# Reading swaps in a minibinder for a DUF1036 protein

The target is a DUF1036 domain-containing protein from Hyphomicrobiales.

Target sequence: MALVSGLALAGLVGLPAPAMADLRLCNTTSGRVGVAIGYLDGPVWVTEGWFNLKPGRCETIIRGQLNSRFFYLHAVDYDRGGDWSGTNILCVRDTEFSIRGPLDCYARGFERAGFIEIDTGQQSDWTVELGDGGLVTSRP

Starting binder: QQEDSYRDFLRRAKARARRRQAGSGLSLKELNIIAMINQLINLLRNKDPKPDDIEFLIEELIKLLQ

All structures and binding outcomes here are computed predictions, with no experiment behind them.

## N42F/R45G

Does N42F/R45G improve or worsen predicted binding to the target?

Prediction: It worsens it, so the starting design remains the baseline. On binder helix 2, Asn42 rests against target Trp45 and Phe70 and hydrogen-bonds to Tyr72, while binder Arg45 forms a salt bridge with target Glu117. Neither new side chain can supply those polar links. The mutant has no reliable modelled placement, so this explanation is an inference.

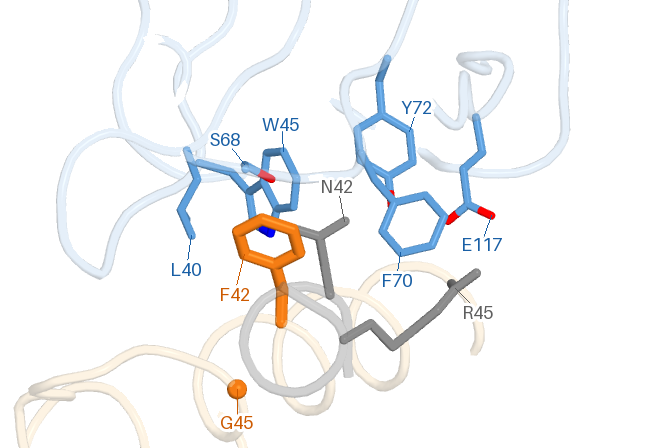
N42F/R45G near target Trp45, Phe70, Tyr72 and Glu117, with old side chains gray, new ones orange and target residues blue. Throughout, dashed lines are the polar contacts of just the one model drawn; the description keeps to bonds found in a majority of the models.

## R45Y/N46Y

After R45Y/N46Y, is the binder expected to attach better than before?

Prediction: No, it attaches less well, and the baseline stands. Binder Asn46, in the loop after helix 2, touches target Ser68 and hydrogen-bonds to the Arg69 backbone. The mutant's position is uncertain, but adjacent tyrosines may crowd this turn, and Tyr45 lacks the charge to pair with target Glu117.

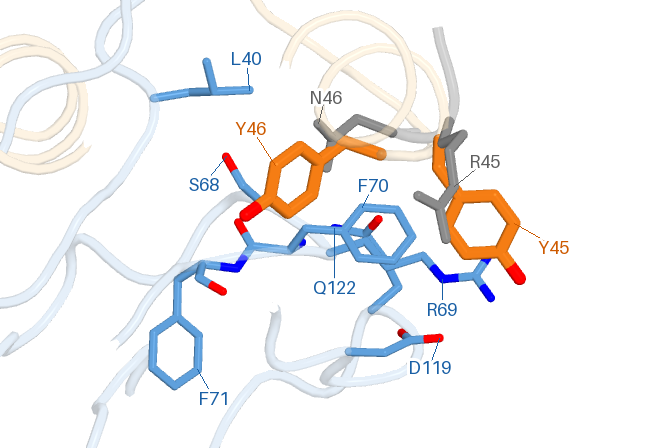
R45Y/N46Y laid onto the baseline pose, near target Ser68, Arg69 and Phe70.

## R19A/N32E

Is R19A/N32E modelled as a better binder, a worse one or an equivalent?

Prediction: A worse binder, and both swaps are dropped. Binder Arg19 on helix 1 has no lasting target contact. Binder Asn32 on helix 2 lies against target Leu103 and hydrogen-bonds to both the backbone and side chain of Asp104. No clear docking emerges, plausibly because glutamate is too long and repels that aspartate.

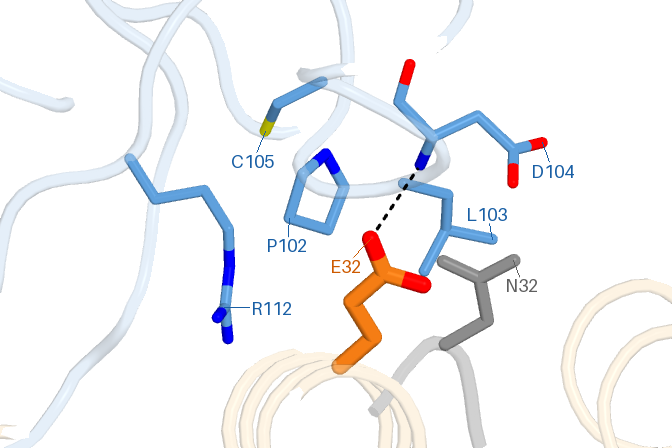
N32E beside target Leu103 and Asp104.

## N38D/L57E

What happens to predicted binding with N38D/L57E?

Prediction: It gets weaker, leaving the baseline unchanged. Binder Asn38 on helix 2 only grazes target Trp45 and Asn88, while binder Leu57 on helix 3 covers target Pro43. The mutant cannot be placed with confidence. Burying a charge against the nonpolar proline could be costly, though either swap may be responsible.

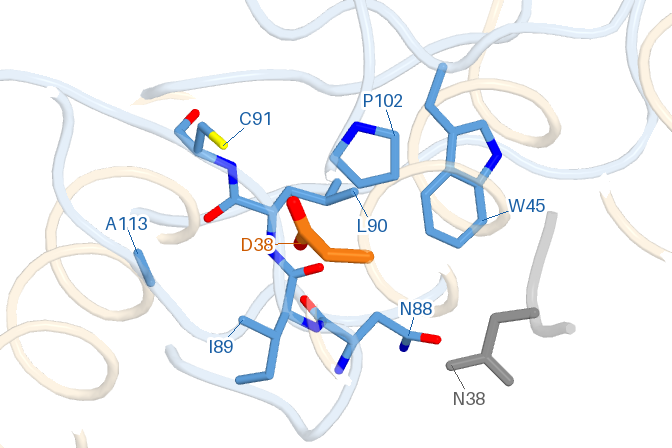
N38D overlaid on the baseline pose, near target Trp45 and Asn88.

## M36Y/N38V

Does M36Y/N38V help or hurt computed binding?

Prediction: It hurts, and the mutant is set aside. Binder Met36 on helix 2 lays a flexible, nonpolar side chain against target Leu103. A rigid tyrosine may fit less easily, and valine at binder position 38 is a poor helix former. Without a dependable model of the complex, neither idea can be checked.

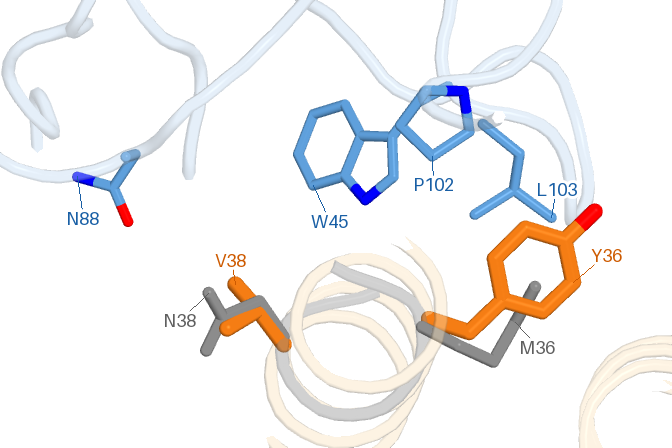
M36Y/N38V with target Trp45, Asn88 and Leu103.

## R12D/L57Y

With R12D/L57Y, is the binder predicted to hold on better?

Prediction: No, it holds less well, and the baseline stays. Binder Arg12 on helix 1 just brushes target Val76, and binder Leu57 meets target Pro43. The mutant finds no convincing pose. Tyrosine, like glutamate earlier, brings a polar group to position 57, which may prefer a purely nonpolar side chain.

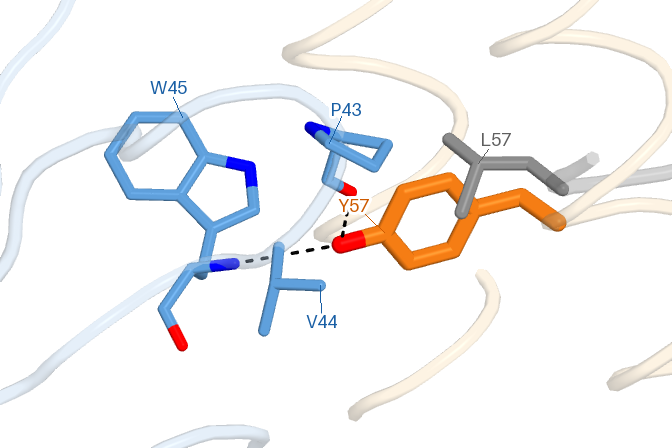
L57Y beside target Pro43, Val44 and Trp45.

## R12L/N42G

How does R12L/N42G rate in the model: better, worse or equivalent?

Prediction: Equivalent, so it is not carried forward. Binder Leu12 now sits against target Val76, a good nonpolar match. Binder Gly42 gives up the contact with target Phe70 and the hydrogen bond to Tyr72, and hardly reaches Trp45. A gain may offset a loss, or both may matter little.

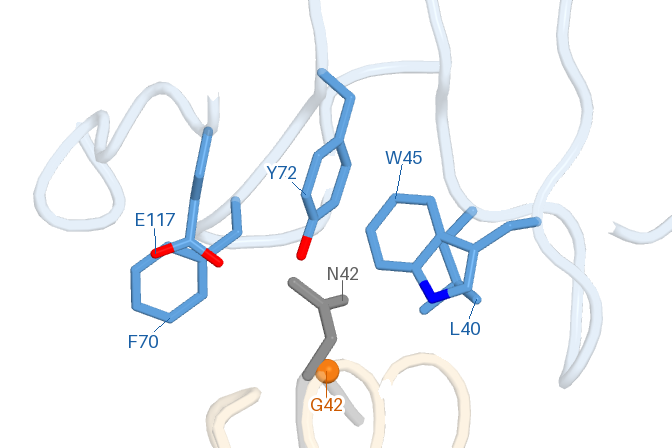
N42G near target Trp45, Phe70 and Tyr72.

## N32F/N38Q

What becomes of modelled binding if we go with N32F/N38Q?

Prediction: It weakens, and neither swap is kept. Phenylalanine cannot reproduce the hydrogen bonds from binder Asn32 to target Asp104, whereas binder Asn38 has little contact to lose. The mutant's placement is unresolved, but position 32 looks the likelier cause.

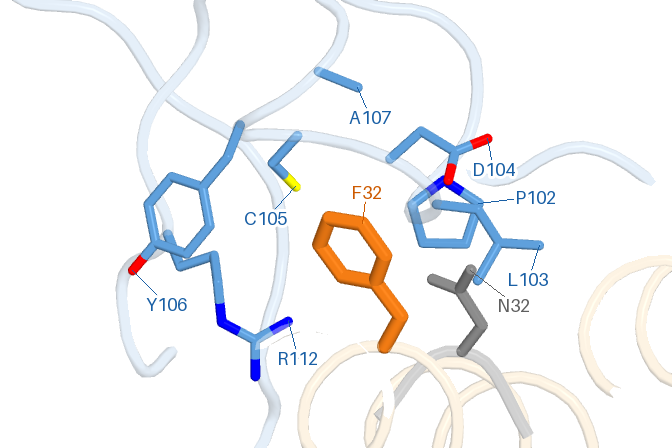
N32F near target Leu103, Asp104 and Tyr106.

## R11H/N42Y

Is R11H/N42Y expected to improve or worsen binding?

Prediction: It worsens it, and the baseline holds. Binder Arg11 on helix 1 has no regular partner in the baseline, and the mutant lacks a trustworthy pose. Both mutants with a ring at binder position 42 fare worse while the glycine mutant does not, suggesting limited room beside target Trp45, Phe70 and Tyr72.

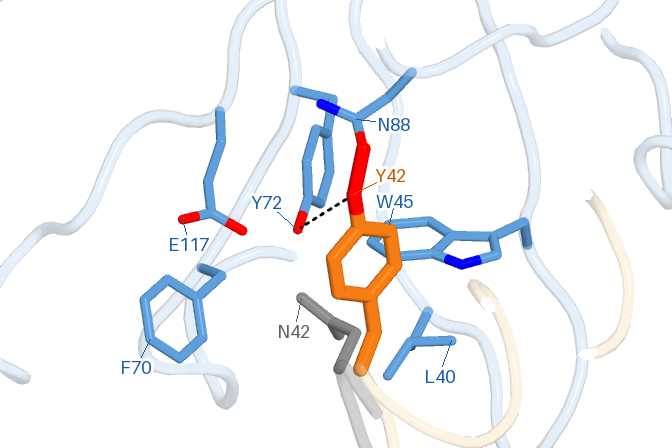
N42Y among target Trp45, Phe70 and Tyr72.

## R45I/F56W

Does the modelled binder attach better after R45I/F56W?

Prediction: No, it attaches less well, so both swaps are discarded. Isoleucine cannot replace the salt bridge from binder Arg45 to target Glu117. On binder helix 3, tryptophan may be too large where Phe56 meets target Pro43. Both explanations are tentative, since no definite complex emerges.

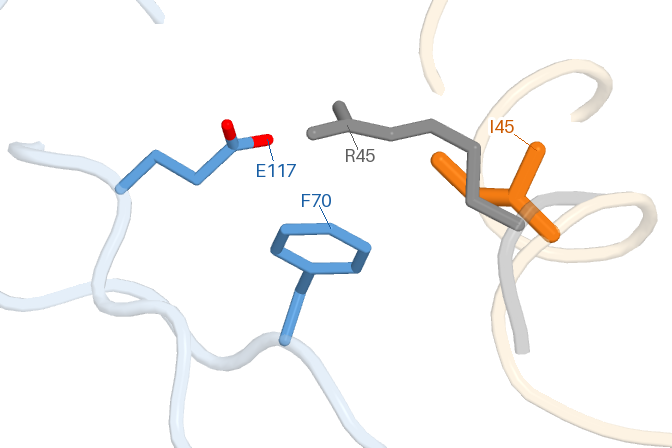
R45I beside target Phe70 and Glu117.

## R16K/D53W

Is the predicted binder better, worse or equivalent with R16K/D53W?

Prediction: Worse, and the baseline is retained. Binder Arg16 on helix 1 makes no persistent contact, and lysine preserves its charge. Suspicion therefore falls on helix 3, where a bulky tryptophan replaces the small Asp53 next to target Pro43, although the mutant's own contacts are uncertain.

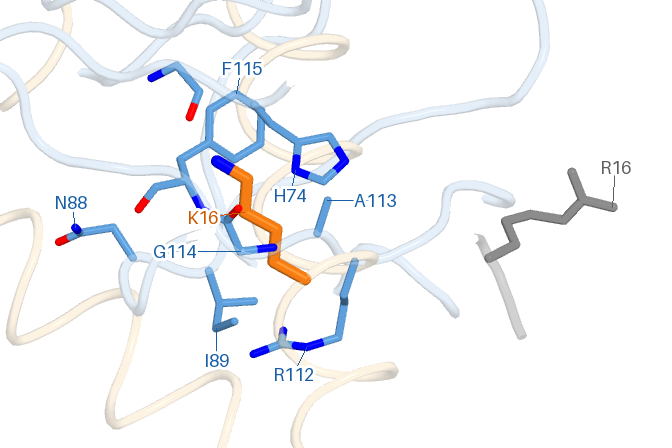
R16K laid onto the baseline pose, with target Asn88, Arg112 and Ala113.

## Q39W/D53I

What does Q39W/D53I do to computed binding?

Prediction: Binding gets weaker, and the mutant goes no further. Binder Gln39 on helix 2 nestles among target Val44, Trp45 and Pro102 and hydrogen-bonds to the Trp45 backbone. Tryptophan probably overfills that space, and isoleucine also removes the charge at binder position 53. The model settles on no firm arrangement.

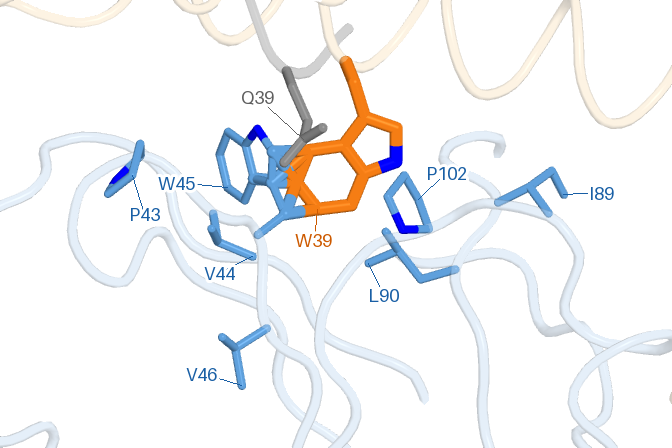
Q39W among target Val44, Trp45 and Pro102.

## R16A/L43K

Does R16A/L43K strengthen or weaken predicted binding?

Prediction: It weakens it, so the baseline continues. Binder Leu43 on helix 2 only skims target Leu40 and Gly42, binder Arg16 has no stable partner, and the mutant cannot be positioned reliably. The contacts do not explain this result.

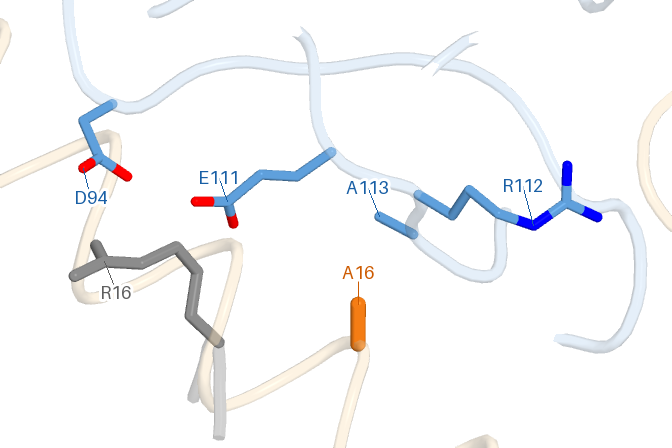
R16A overlaid on the baseline pose, with target Asp94, Glu111 and Arg112.

## Q2E/L31Q

After Q2E/L31Q, is the binder expected to attach better?

Prediction: Yes, it attaches better, and this mutant becomes the baseline. On binder helix 2, Leu31 simply leans on Arg112 in a target strand. Gln31 keeps that contact and adds a hydrogen bond, as an amide can with arginine. Binder position 2 on helix 1 has no consistent contact before or after. The new bond is a plausible cause, but the swaps arrive together and the pose also shifts.

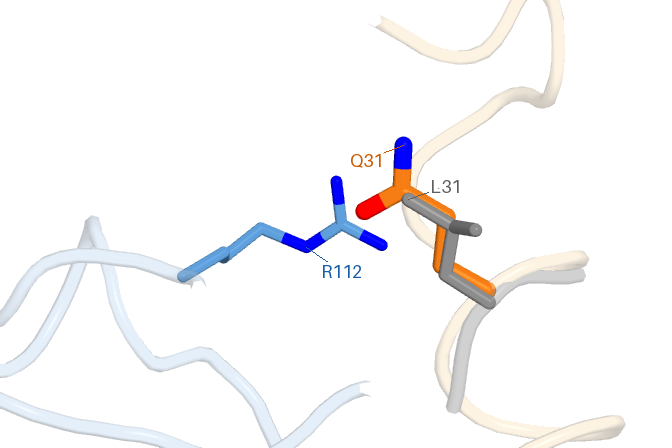
L31Q beside target Arg112.

## R11Y/K14F

Does R11Y/K14F give a better, worse or equivalent predicted binder?

Prediction: A far better binder, and the new baseline. On binder helix 1, Arg11 touches target Tyr78 in the preceding baseline, while Lys14 has no settled partner. Now binder Tyr11 lies against target Asp94, and binder Phe14 against target Trp50, Val92, Asp94 and Glu111. Covering the nonpolar tryptophan and valine with a ring probably helps anchor the helix, though neither swap is tested alone.

The pose shifts again. Binder Glu2 gains a salt bridge with target Arg32, and binder Tyr6 reaches target Asn52 and Tyr78. Binder Gln31 loses its packing against target Arg112 but keeps the hydrogen bond.

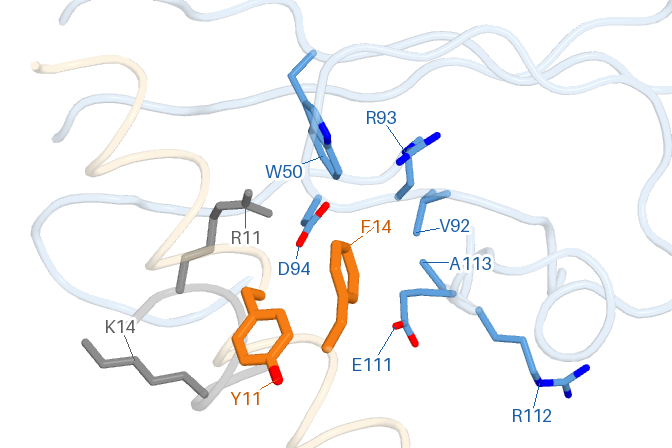
R11Y/K14F with the old binder laid onto the new pose, near target Trp50, Val92, Asp94 and Glu111.

## L10F/F56V

What happens to modelled binding with L10F/F56V?

Prediction: It gets much weaker, and both swaps are dropped. Binder Leu10 on helix 1 fits among target Trp50, Val76, Tyr78 and Asp94, where phenylalanine may be too bulky. Valine at binder position 56 may be too short to cover target Pro43. There is no credible pose to separate these possibilities.

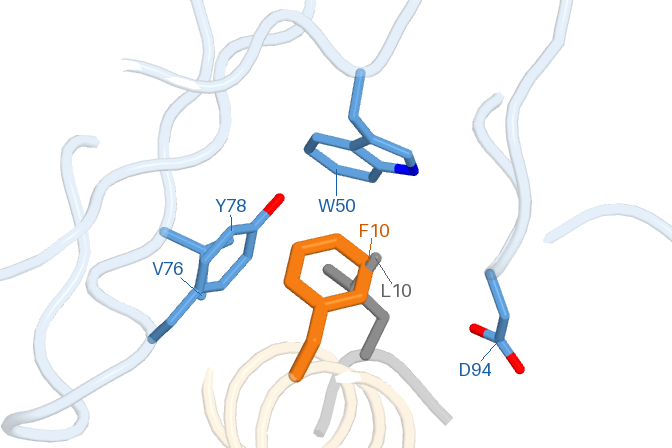
L10F among target Trp50, Val76, Tyr78 and Asp94.

## Y6Q/N38I

Does Y6Q/N38I improve or worsen computed binding?

Prediction: It worsens it, and the baseline stands. On binder helix 1, Gln6 keeps the contact with target Tyr78 and trades packing against Asn52 for a hydrogen bond. Binder Asn38 rests on target Trp45 in this baseline, but Ile38 only grazes target Asn88.

Nearby, binder Gln39 loses target Val44, and binder Asn42 loses its hydrogen bond to target Trp45 and its packing against Tyr72. This loosening along helix 2 may outweigh a new hydrogen bond from binder Arg18 to the target's Phe110 backbone.

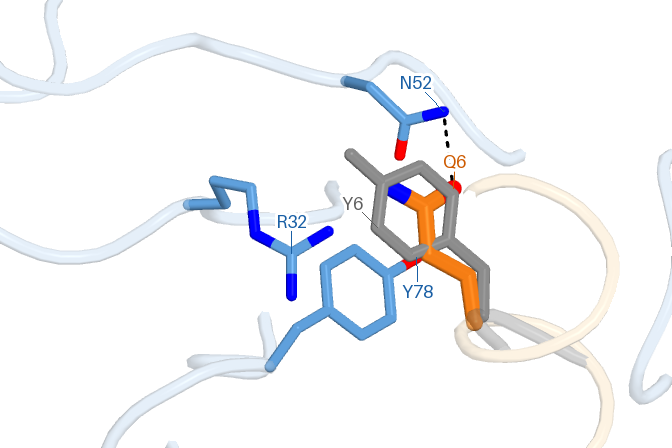
Y6Q near target Arg32, Asn52 and Tyr78.

## Y11N/D53I

Is the binder predicted to grip better with Y11N/D53I?

Prediction: No, it grips far less well, so the baseline is unchanged. Asparagine offers less surface than binder Tyr11 does to target Asp94. Branched isoleucine may fit poorly where binder Asp53 meets target Gly42 and Pro43. With the mutant's docking uncertain, either site could account for the drop.

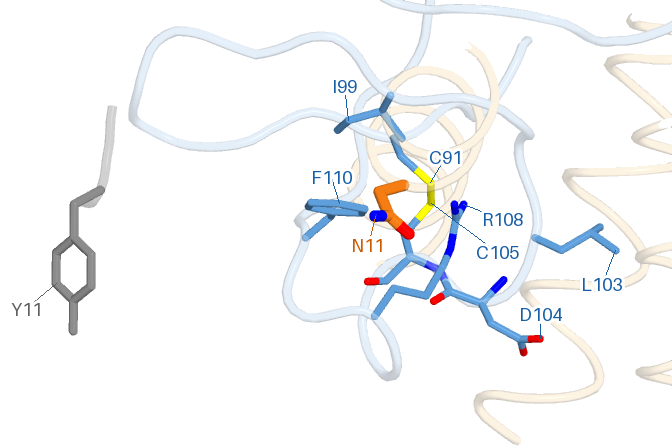
Y11N laid onto the baseline pose, with target Leu103, Asp104 and Phe110.

## N32F/D53Y

How does the model rate N32F/D53Y: better, worse or equivalent?

Prediction: Far worse, and neither swap is kept. Binder position 32 again loses the amide that bonds to target Asp104, and binder position 53 again takes a large ring beside target Pro43. No reliable pose results, consistent with both target loops preferring compact, polar partners at these spots.

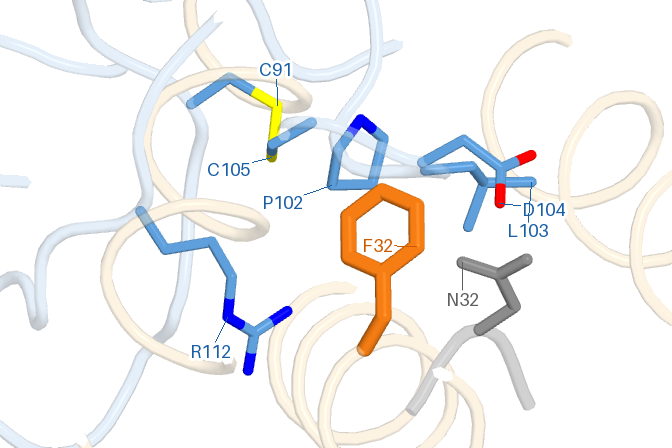
N32F overlaid on the baseline pose, near target Leu103, Asp104 and Arg112.

## What this target wants from a binder

The best design overall carries Q2E/R11Y/K14F/L31Q. It is predicted to bind far better than the start, with a confidently modelled interface.

Final binder: QEEDSYRDFLYRAFARARRRQAGSGLSLKEQNIIAMINQLINLLRNKDPKPDDIEFLIEELIKLLQ

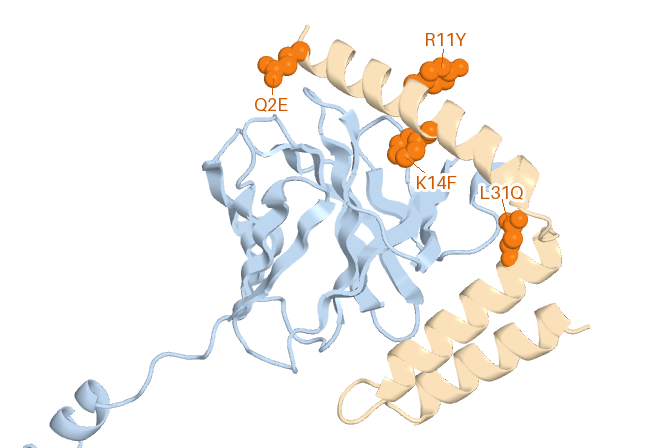
The whole final complex, with the target pale blue, the binder pale orange and side chains that differ from the start as orange spheres.

On binder helix 1, the predictions favor aromatic Tyr11 and Phe14 together, with leucine at position 10, covering the target surface around Trp50, Val92 and Asp94. An acidic residue at binder position 2 can then pair with target Arg32.

On helix 2, they favor well-placed amides: binder Gln31 for target Arg112, Asn32 for target Asp104, Gln39 for the target's Trp45 backbone, and Asn38 and Asn42 beside that same tryptophan. Binder Met36 supplies nonpolar contact with target Leu103, and binder Arg45 a positive charge for target Glu117. On helix 3, they favor keeping binder Asp53, Phe56 and Leu57 around target Pro43.

The predictions argue against rings at binder positions 10, 32, 39, 42 and 53, polar groups at 57, and losing the charge at 45. Because every mutant pairs its swaps, each of these preferences remains an inference.